The target is a HEPN domain-containing protein from an unclassified Nitrospirota bacterium: MESKARDNMNAAQLLTINGLYDSSASRAYYAAYLAAWYHLSNIGIQPGHKTQKGCYYWRHDLFPELLCDEYKLVGPFQMEKFELLYSRRIKADYYIDRVEKEEAANSIQLASDFVLFFLDNKGNPE

The starting binder is a nanobody: QVQLQESGGGLVQAGGSLRLSCAASGSTSSIYAYGWYRQAPGKEREFVAGILRSGSTVYADSVKGRFTISRDNDTVYLQMNSLKPEDTAVYYCAAYRFDSRTFAIVEAYWGQGTQVTVSS

Predicted structure:
Amino acid sequence: MESKARDNMNAAQLLTINGLYDSSASRAYYAAYLAAWYHLSNIGIQPGHKTQKGCYYWRHDLFPELLCDEYKLVGPFQMEKFELLYSRRIKADYYIDRVEKEEAANSIQLASDFVLFFLDNKGNPE
Amino acid sequence: QVQLQESGGGLVQAGGSLRLSCAASGSTSSIYAYGWYRQAPGKEREFVAGILRSGSTVYADSVKGRFTISRDNDTVYLQMNSLKPEDTAVYYCAAYRFDSRTFAIVEAYWGQGTQVTVSS
């Protein structure tokens, strides 16, 4: 999961320099999502939901609130930033309206902050 | 640092196929992405396809379904099928180094290019 989170960050950068802002914003969100999942896994917390193919995953619509309210890993402002990443991924994947260059750049910055936070705090020293 | 050498260009009839190769040498262990770009006469260089260290790929809309990027160690390939005259260009390989902390691209390396000419 750690290498995939970093890989999606690199993908987002490559896409944005080439004007592919929708794909960039989608990759940025997924980088943050995977970094948070990696952190949760390292502290012994696993998702309880399955895809139709039987793979476990975190529900995207609930995940920011879970990180903030249930697990207390981020504050309300970080939760709102995570929600913004998710909403831009939804815009990128499902809406006719395009993600703008500045929105993609902001998504990259927000995702970078989450990736560094969750990968650097992968577990308690105990 | 990193040197890139493209090969496999040439003249091909419309509907035909070509496979481009890009051999990377030097300090390649820190390269996390490769790309193919093209530049037609009088046009700006445009992105064609990219491949990440993980094997994940991205494509420009104009080549989706016709072109396939792949990698075997330090050699990157572009399989071009169903070629059209508008695919005529000099094709460039690129390699990217990313900052591990900011994830920004800090260096880009470029090959000298290989000519692809698609006749109608």

The site is largely helical, centred on the target's R6 to N18, with S112, V115 and L116 alongside. The binder meets it with CDR2, CDR3 and the framework residues Y37 and F47. Numbering runs sequentially along each chain rather than by an antibody scheme. All structures and binding outcomes here are computed, not measured. Each trial edits the best design so far, called the parent.

Would F103→L bind the target less well than the parent? Yes, it is predicted to bind less well. In CDR3, F103 rests against the target's R6, M9, S112, V115 and L116, and its backbone hydrogen-bonds to Q13. With leucine, the binder finds no reliable placement. The smaller side chain probably cannot cover this broad, partly hydrophobic patch as a ring does.

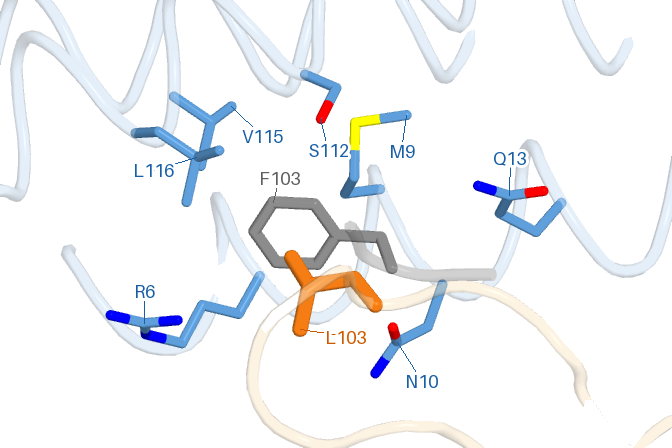
F103→L beside the target's R6, M9, S112, V115 and L116, with the old side chain gray, the new one orange and target residues blue. Throughout, dashed lines are the polar contacts of just the one model drawn; the text counts only contacts that most of the models share.

Is S56→T/S100→D favourable or unfavourable for binding? Neither; the prediction looks neutral. In CDR2, threonine only grazes the target's D7 and R27, as serine did. In CDR3, position 100 keeps its hydrogen bond to the target's R6, a backbone bond that needs no particular side chain. The parent stays.

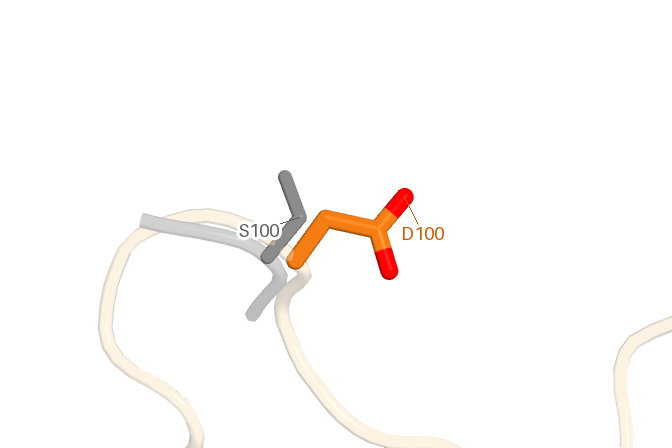
S100→D, with no target residue near enough to be drawn.

How does F98→L change binding? It is predicted to erode it. Leucine at this CDR3 position still lies against the target's N10 and Q13. Elsewhere, the binder's Y32 reaches N10 and the backbone of its T102 bonds to S112, while its L52 loses touch with D7. A flat ring may seat better on the two amide side chains, though the contacts alone do not settle this.

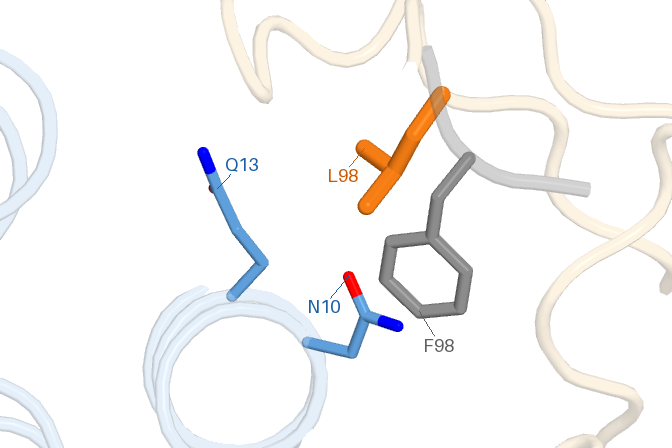
F98→L with the target's N10 and Q13.

Can S54→I/F103→Y be regarded as beneficial? No, the pair is computed to make little difference. In CDR2, isoleucine leans on the target's S3, K4 and D7, and a backbone bond to D7 replaces serine's hydrogen bond. The binder's S56 and T57 gain bonds to D7 and R27, and its F47 reaches L14. Tyrosine hydrogen-bonds to the target's R6 and keeps M9 and V115, but gives up S112, L116 and Q13. Gains and losses may cancel, and neither edit is kept.

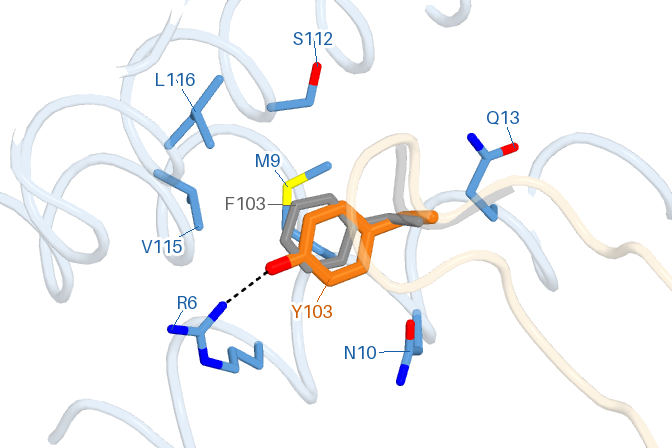
F103→Y among the target's R6, M9, Q13, S112, V115 and L116.

Should we worry about F98→Q/F103→E? Yes, predicted binding worsens sharply, with no dependable docked structure. Two CDR3 rings become flexible polar side chains. A carboxylate is likely a poor partner for the target's M9, V115 and L116, even with R6 nearby, but the blame cannot be divided between the edits.

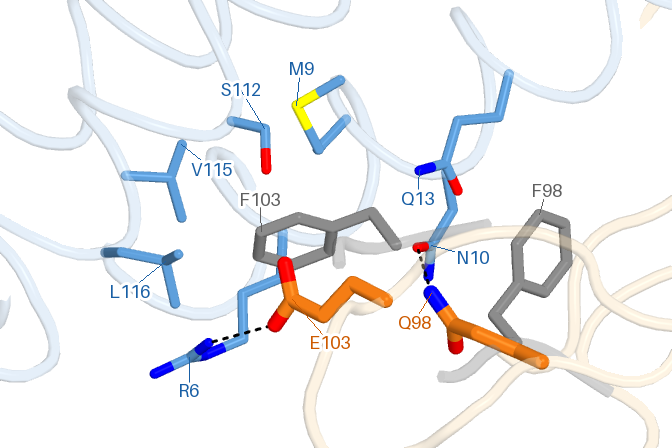
F98→Q/F103→E with the target's R6, M9, N10, Q13, V115 and L116.

If the binder differed from the parent only by T102→Q, how would its affinity compare? Its predicted affinity is lower. T102 merely brushes the target's Q13 and S112, yet the glutamine variant has no convincing placement. The contacts do not explain this; perhaps the short, branched threonine helps shape CDR3 beside F103.

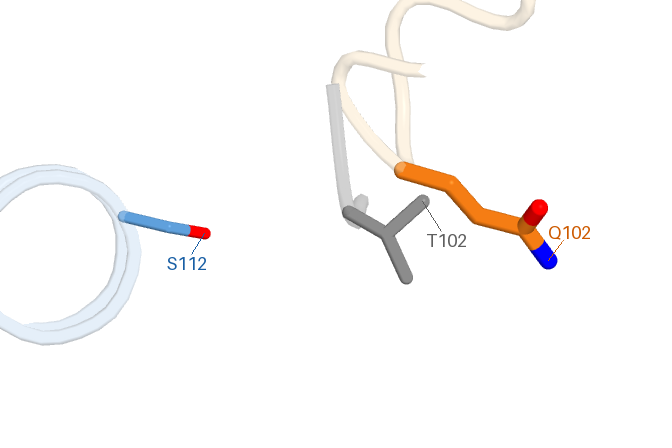
T102→Q near the target's S112.

Would L52→W/Y96→L bind less well than the parent? Yes, far less well in the model, which cannot place it with confidence. L52 in CDR2 sits on the target's D7 and A11, and Y96 in CDR3 covers L14 and I17. Tryptophan may be too bulky for the first spot, leucine too small for the second, or both.

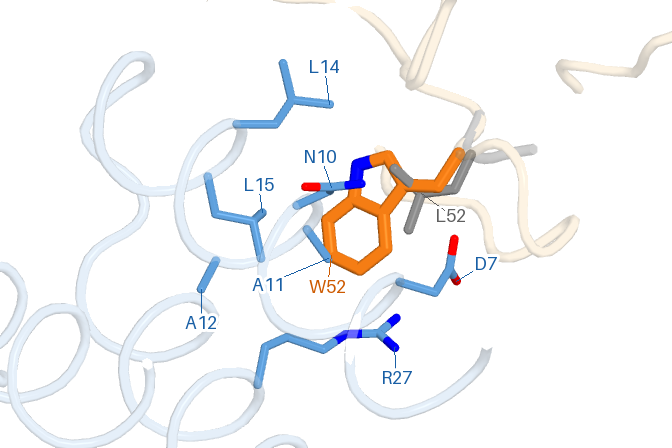
L52→W laid onto the parent's pose, with the target's D7, N10, A11, L14 and L15.

Is R53→S/S56→A favourable or unfavourable? It is predicted to be unfavourable. Position 53 in CDR2 has no lasting contact with the target before or after. Alanine at 56 loses serine's faint touch on the target's D7 and R27. Removing a hydroxyl near these charged residues could matter, but such light contacts explain little.

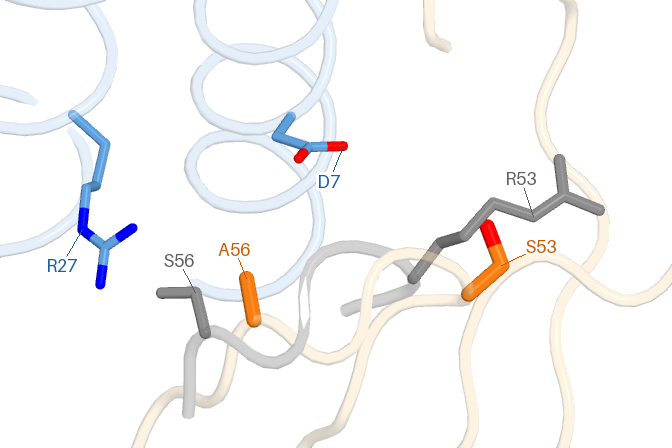
R53→S/S56→A with the target's D7 and R27.

What does S54→G do to binding? It boosts predicted binding, and the variant becomes the parent. Glycine bonds to the target's D7 through its backbone in place of serine's hydrogen bond. The binder's S56 now bonds to D7, the backbone of T57 to R27, and F47 reaches L14. CDR3 gives up some packing on the target's R6, Q13 and I17. Glycine's flexibility may let CDR2 settle around D7. Similar new contacts appeared in the isoleucine variant, so they are not unique to glycine.

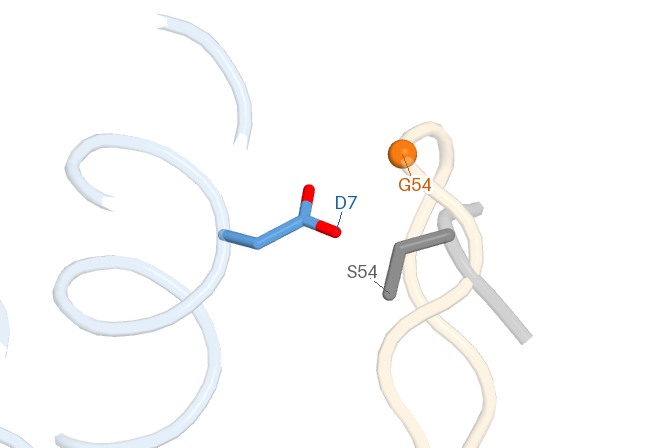
S54→G beside the target's D7.

Can L52→F/R101→S be regarded as beneficial? Yes, the prediction improves, and both edits are carried forward. Phenylalanine keeps leucine's hold on the target's D7, N10 and A11 and extends to the hydrophobic L14. The binder's Y32, in CDR1, now rests on D7 and N10 and hydrogen-bonds to D7, while its T102 loses a backbone bond to Q13. Position 101 in CDR3 stays marginal, skimming the target's L116. The ring's longer reach is a plausible cause, though this trial does not isolate it.

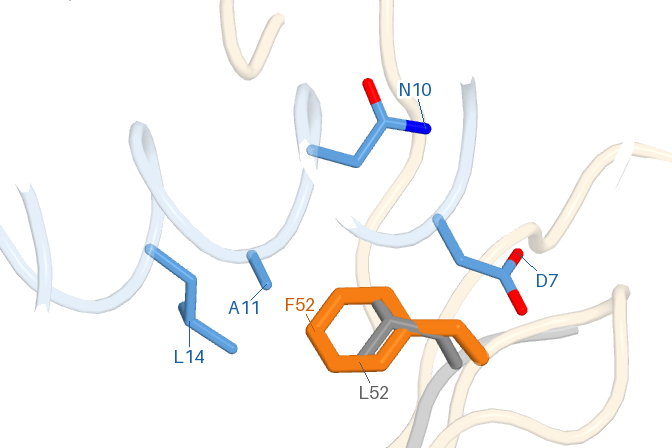
L52→F with the target's D7, N10, A11 and L14.

Is S100→D by itself cause for concern? Yes, predicted binding falls steeply and no reliable complex emerges. In this parent, S100 only grazes the target's R6 and L116. The contacts offer no explanation, and since aspartate was tolerated earlier alongside S56→T, its effect seems to depend on the rest of the binder.

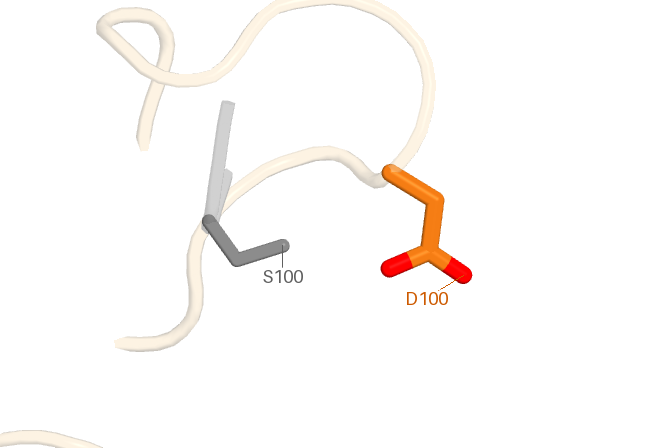
S100→D laid onto the parent's pose, with no target residue close enough to show.

How would affinity compare if the parent carried F52→V/S101→L? It is expected to be lower. Valine retains the target's D7, N10 and A11 but falls short of L14, and the binder's Y32 and G55 lose their bonds to D7. Leucine at 101 hardly meets the target's L116. CDR3 regains packing on R6, Q13 and I17, apparently too little to compensate.

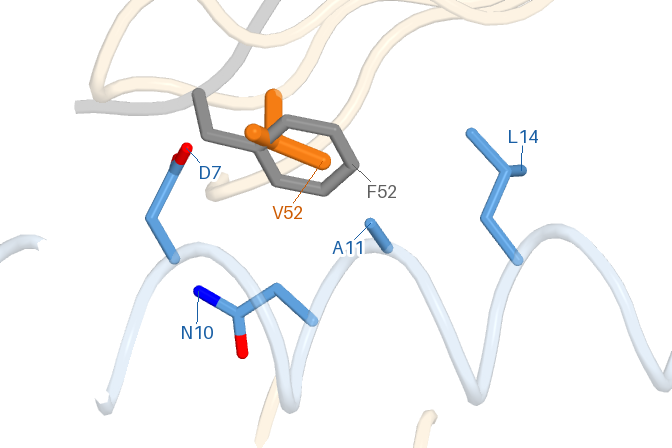
F52→V with the target's D7, N10, A11 and L14.

Would F52→H/G54→H bind less well than the parent? Yes, predicted binding is much poorer, with no trustworthy placement. Histidine at 52 offers a smaller, more polar ring to the target's A11 and L14. At 54 it puts a side chain where a bare backbone meets D7. Either change could unsettle CDR2.

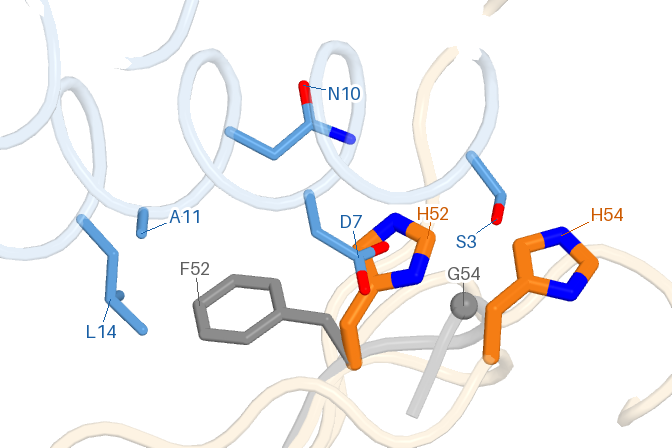
F52→H/G54→H laid onto the parent's pose, with the target's S3, D7, N10, A11 and L14.

Does F52→A/F103→Y count as favourable or unfavourable? It is strongly unfavourable in the model, and the binder no longer docks convincingly. Alanine removes the ring spanning the target's D7 to L14, while tyrosine brings a hydroxyl to the patch around M9 and V115. Tyrosine was tolerated in an earlier pair, so suspicion leans toward alanine, without proof.

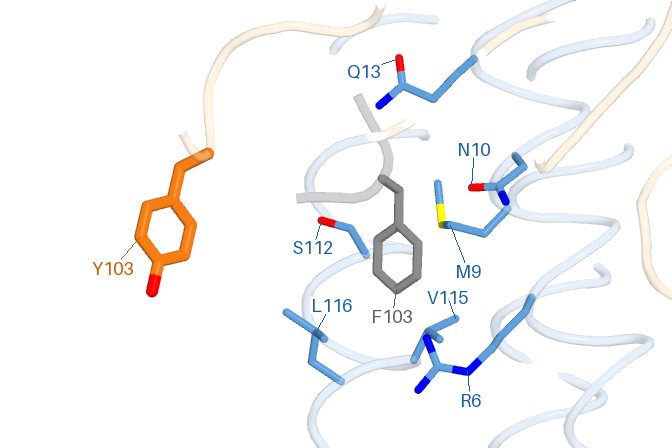
F103→Y laid onto the parent's pose, with the target's M9, S112, V115 and L116.

How does G54→M/I105→V affect binding? Predicted binding drops a long way, leaving no clear bound arrangement. Methionine adds bulk beside the target's D7 and removes glycine's flexibility, while valine shortens the CDR3 side chain lying on L14 and I17. The variant with isoleucine at 54 held up earlier, so bulk there is not a sufficient explanation.

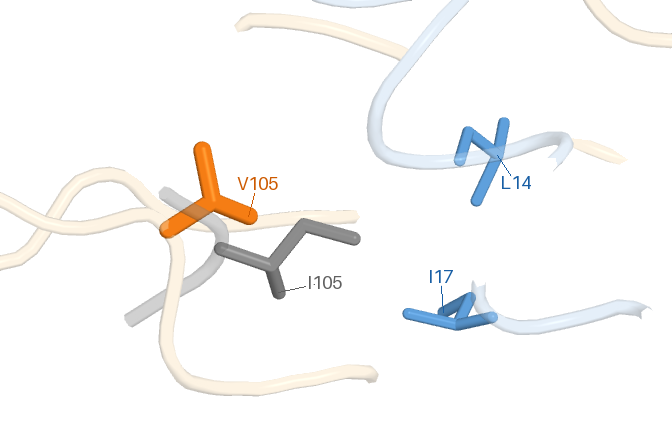
I105→V laid onto the parent's pose, with the target's L14 and I17.

Can Y32→I/F52→I be counted as a benefit? No, it is predicted to be detrimental. Isoleucine at 32 still touches the target's N10 but has no hydroxyl to offer D7 and loses that contact. Isoleucine at 52, like valine, misses the target's L14. Both rings seem to supply reach that branched side chains lack.

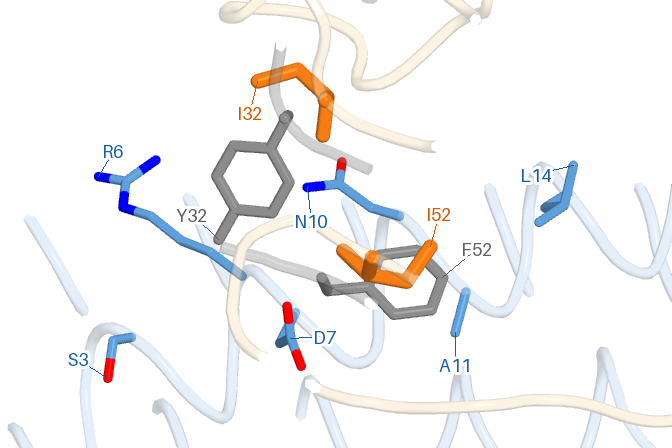
Y32→I/F52→I with the target's R6, D7, N10, A11 and L14.

Should we worry about S56→T/S100→D on the current parent? No, it is predicted to enhance binding, and the variant becomes the parent. Threonine, like serine, nestles against the target's D7 and bonds to it through both backbone and side chain. Position 100 still only skims R6 and L116. Because S100→D alone fared badly on the same parent, T56 makes the difference between those two variants. The contacts do not show why. Its methyl group may steady a loop that now grips D7, whereas position 56 scarcely met D7 when this pair was neutral.

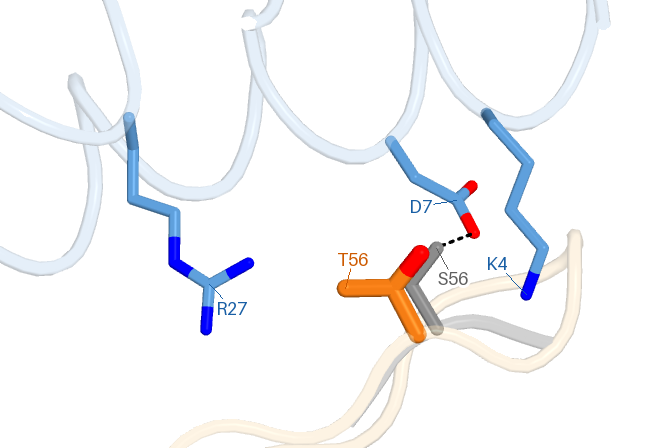
S56→T with the target's K4, D7 and R27.

How would a version carrying R53→S/S101→R compare in affinity? Predicted affinity is roughly unchanged, so the parent stays. Position 53 only brushes the target's D7 either way. Arginine at 101 lies against the target's L116 and forms a salt bridge with D120, and the binder's T102 regains its backbone bond to Q13. An exposed salt bridge may add little, or the other edit may offset it.

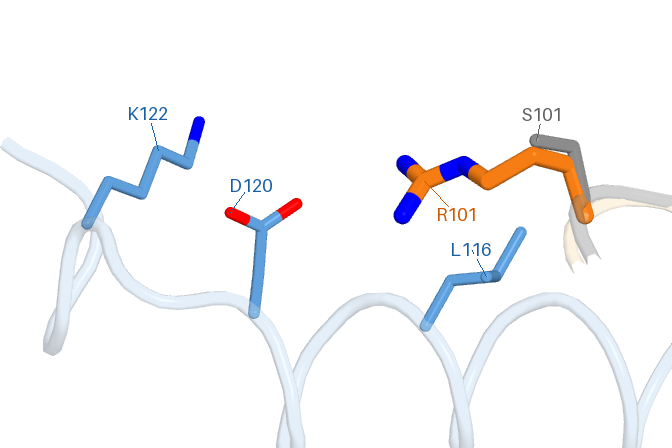
S101→R with the target's L116, D120 and K122.

The best design carries L52→F/S54→G/S56→T/S100→D/R101→S and is predicted to bind far better than the start, with a confidently modelled interface: QVQLQESGGGLVQAGGSLRLSCAASGSTSSIYAYGWYRQAPGKEREFVAGIFRGGTTVYADSVKGRFTISRDNDTVYLQMNSLKPEDTAVYYCAAYRFDDSTFAIVEAYWGQGTQVTVSS

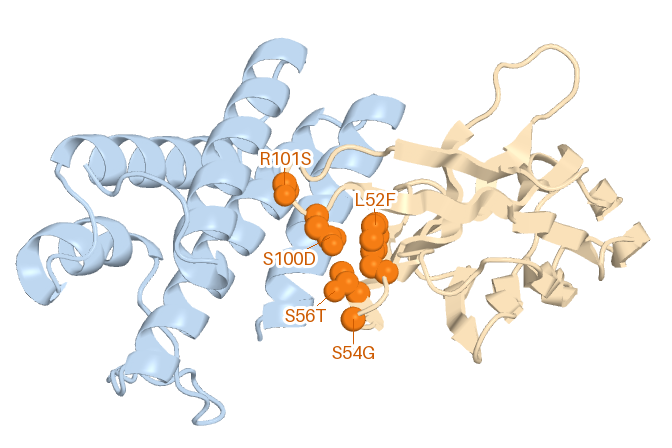
The whole final complex, with the target pale blue, the binder pale orange and side chains that differ from the start as orange spheres.

The predictions favour a binder that surrounds the target's D7 with hydrogen bonds, from Y32 and from a compact CDR2 turn of G54, G55 and T56, with the backbone of T57 bonding to the target's R27. They also favour phenylalanine at three binder positions: 52 to span the target's D7 to L14, 98 against N10, and 103 over M9, S112, V115 and L116. The binder's Y96 and I105 cover the target's L14, with I105 also on I17. The framework's Y37 and F47, never edited, hold N18 and L20.

The models argue against replacing those rings with aliphatic, small or strongly polar side chains, and against glutamine at 102, although much of the evidence comes from paired edits. Binder positions 53 and 101 appear more forgiving. Aspartate at 100 fares well only in the company of T56, so even a residue that hardly meets the target needs judging in the design that carries it.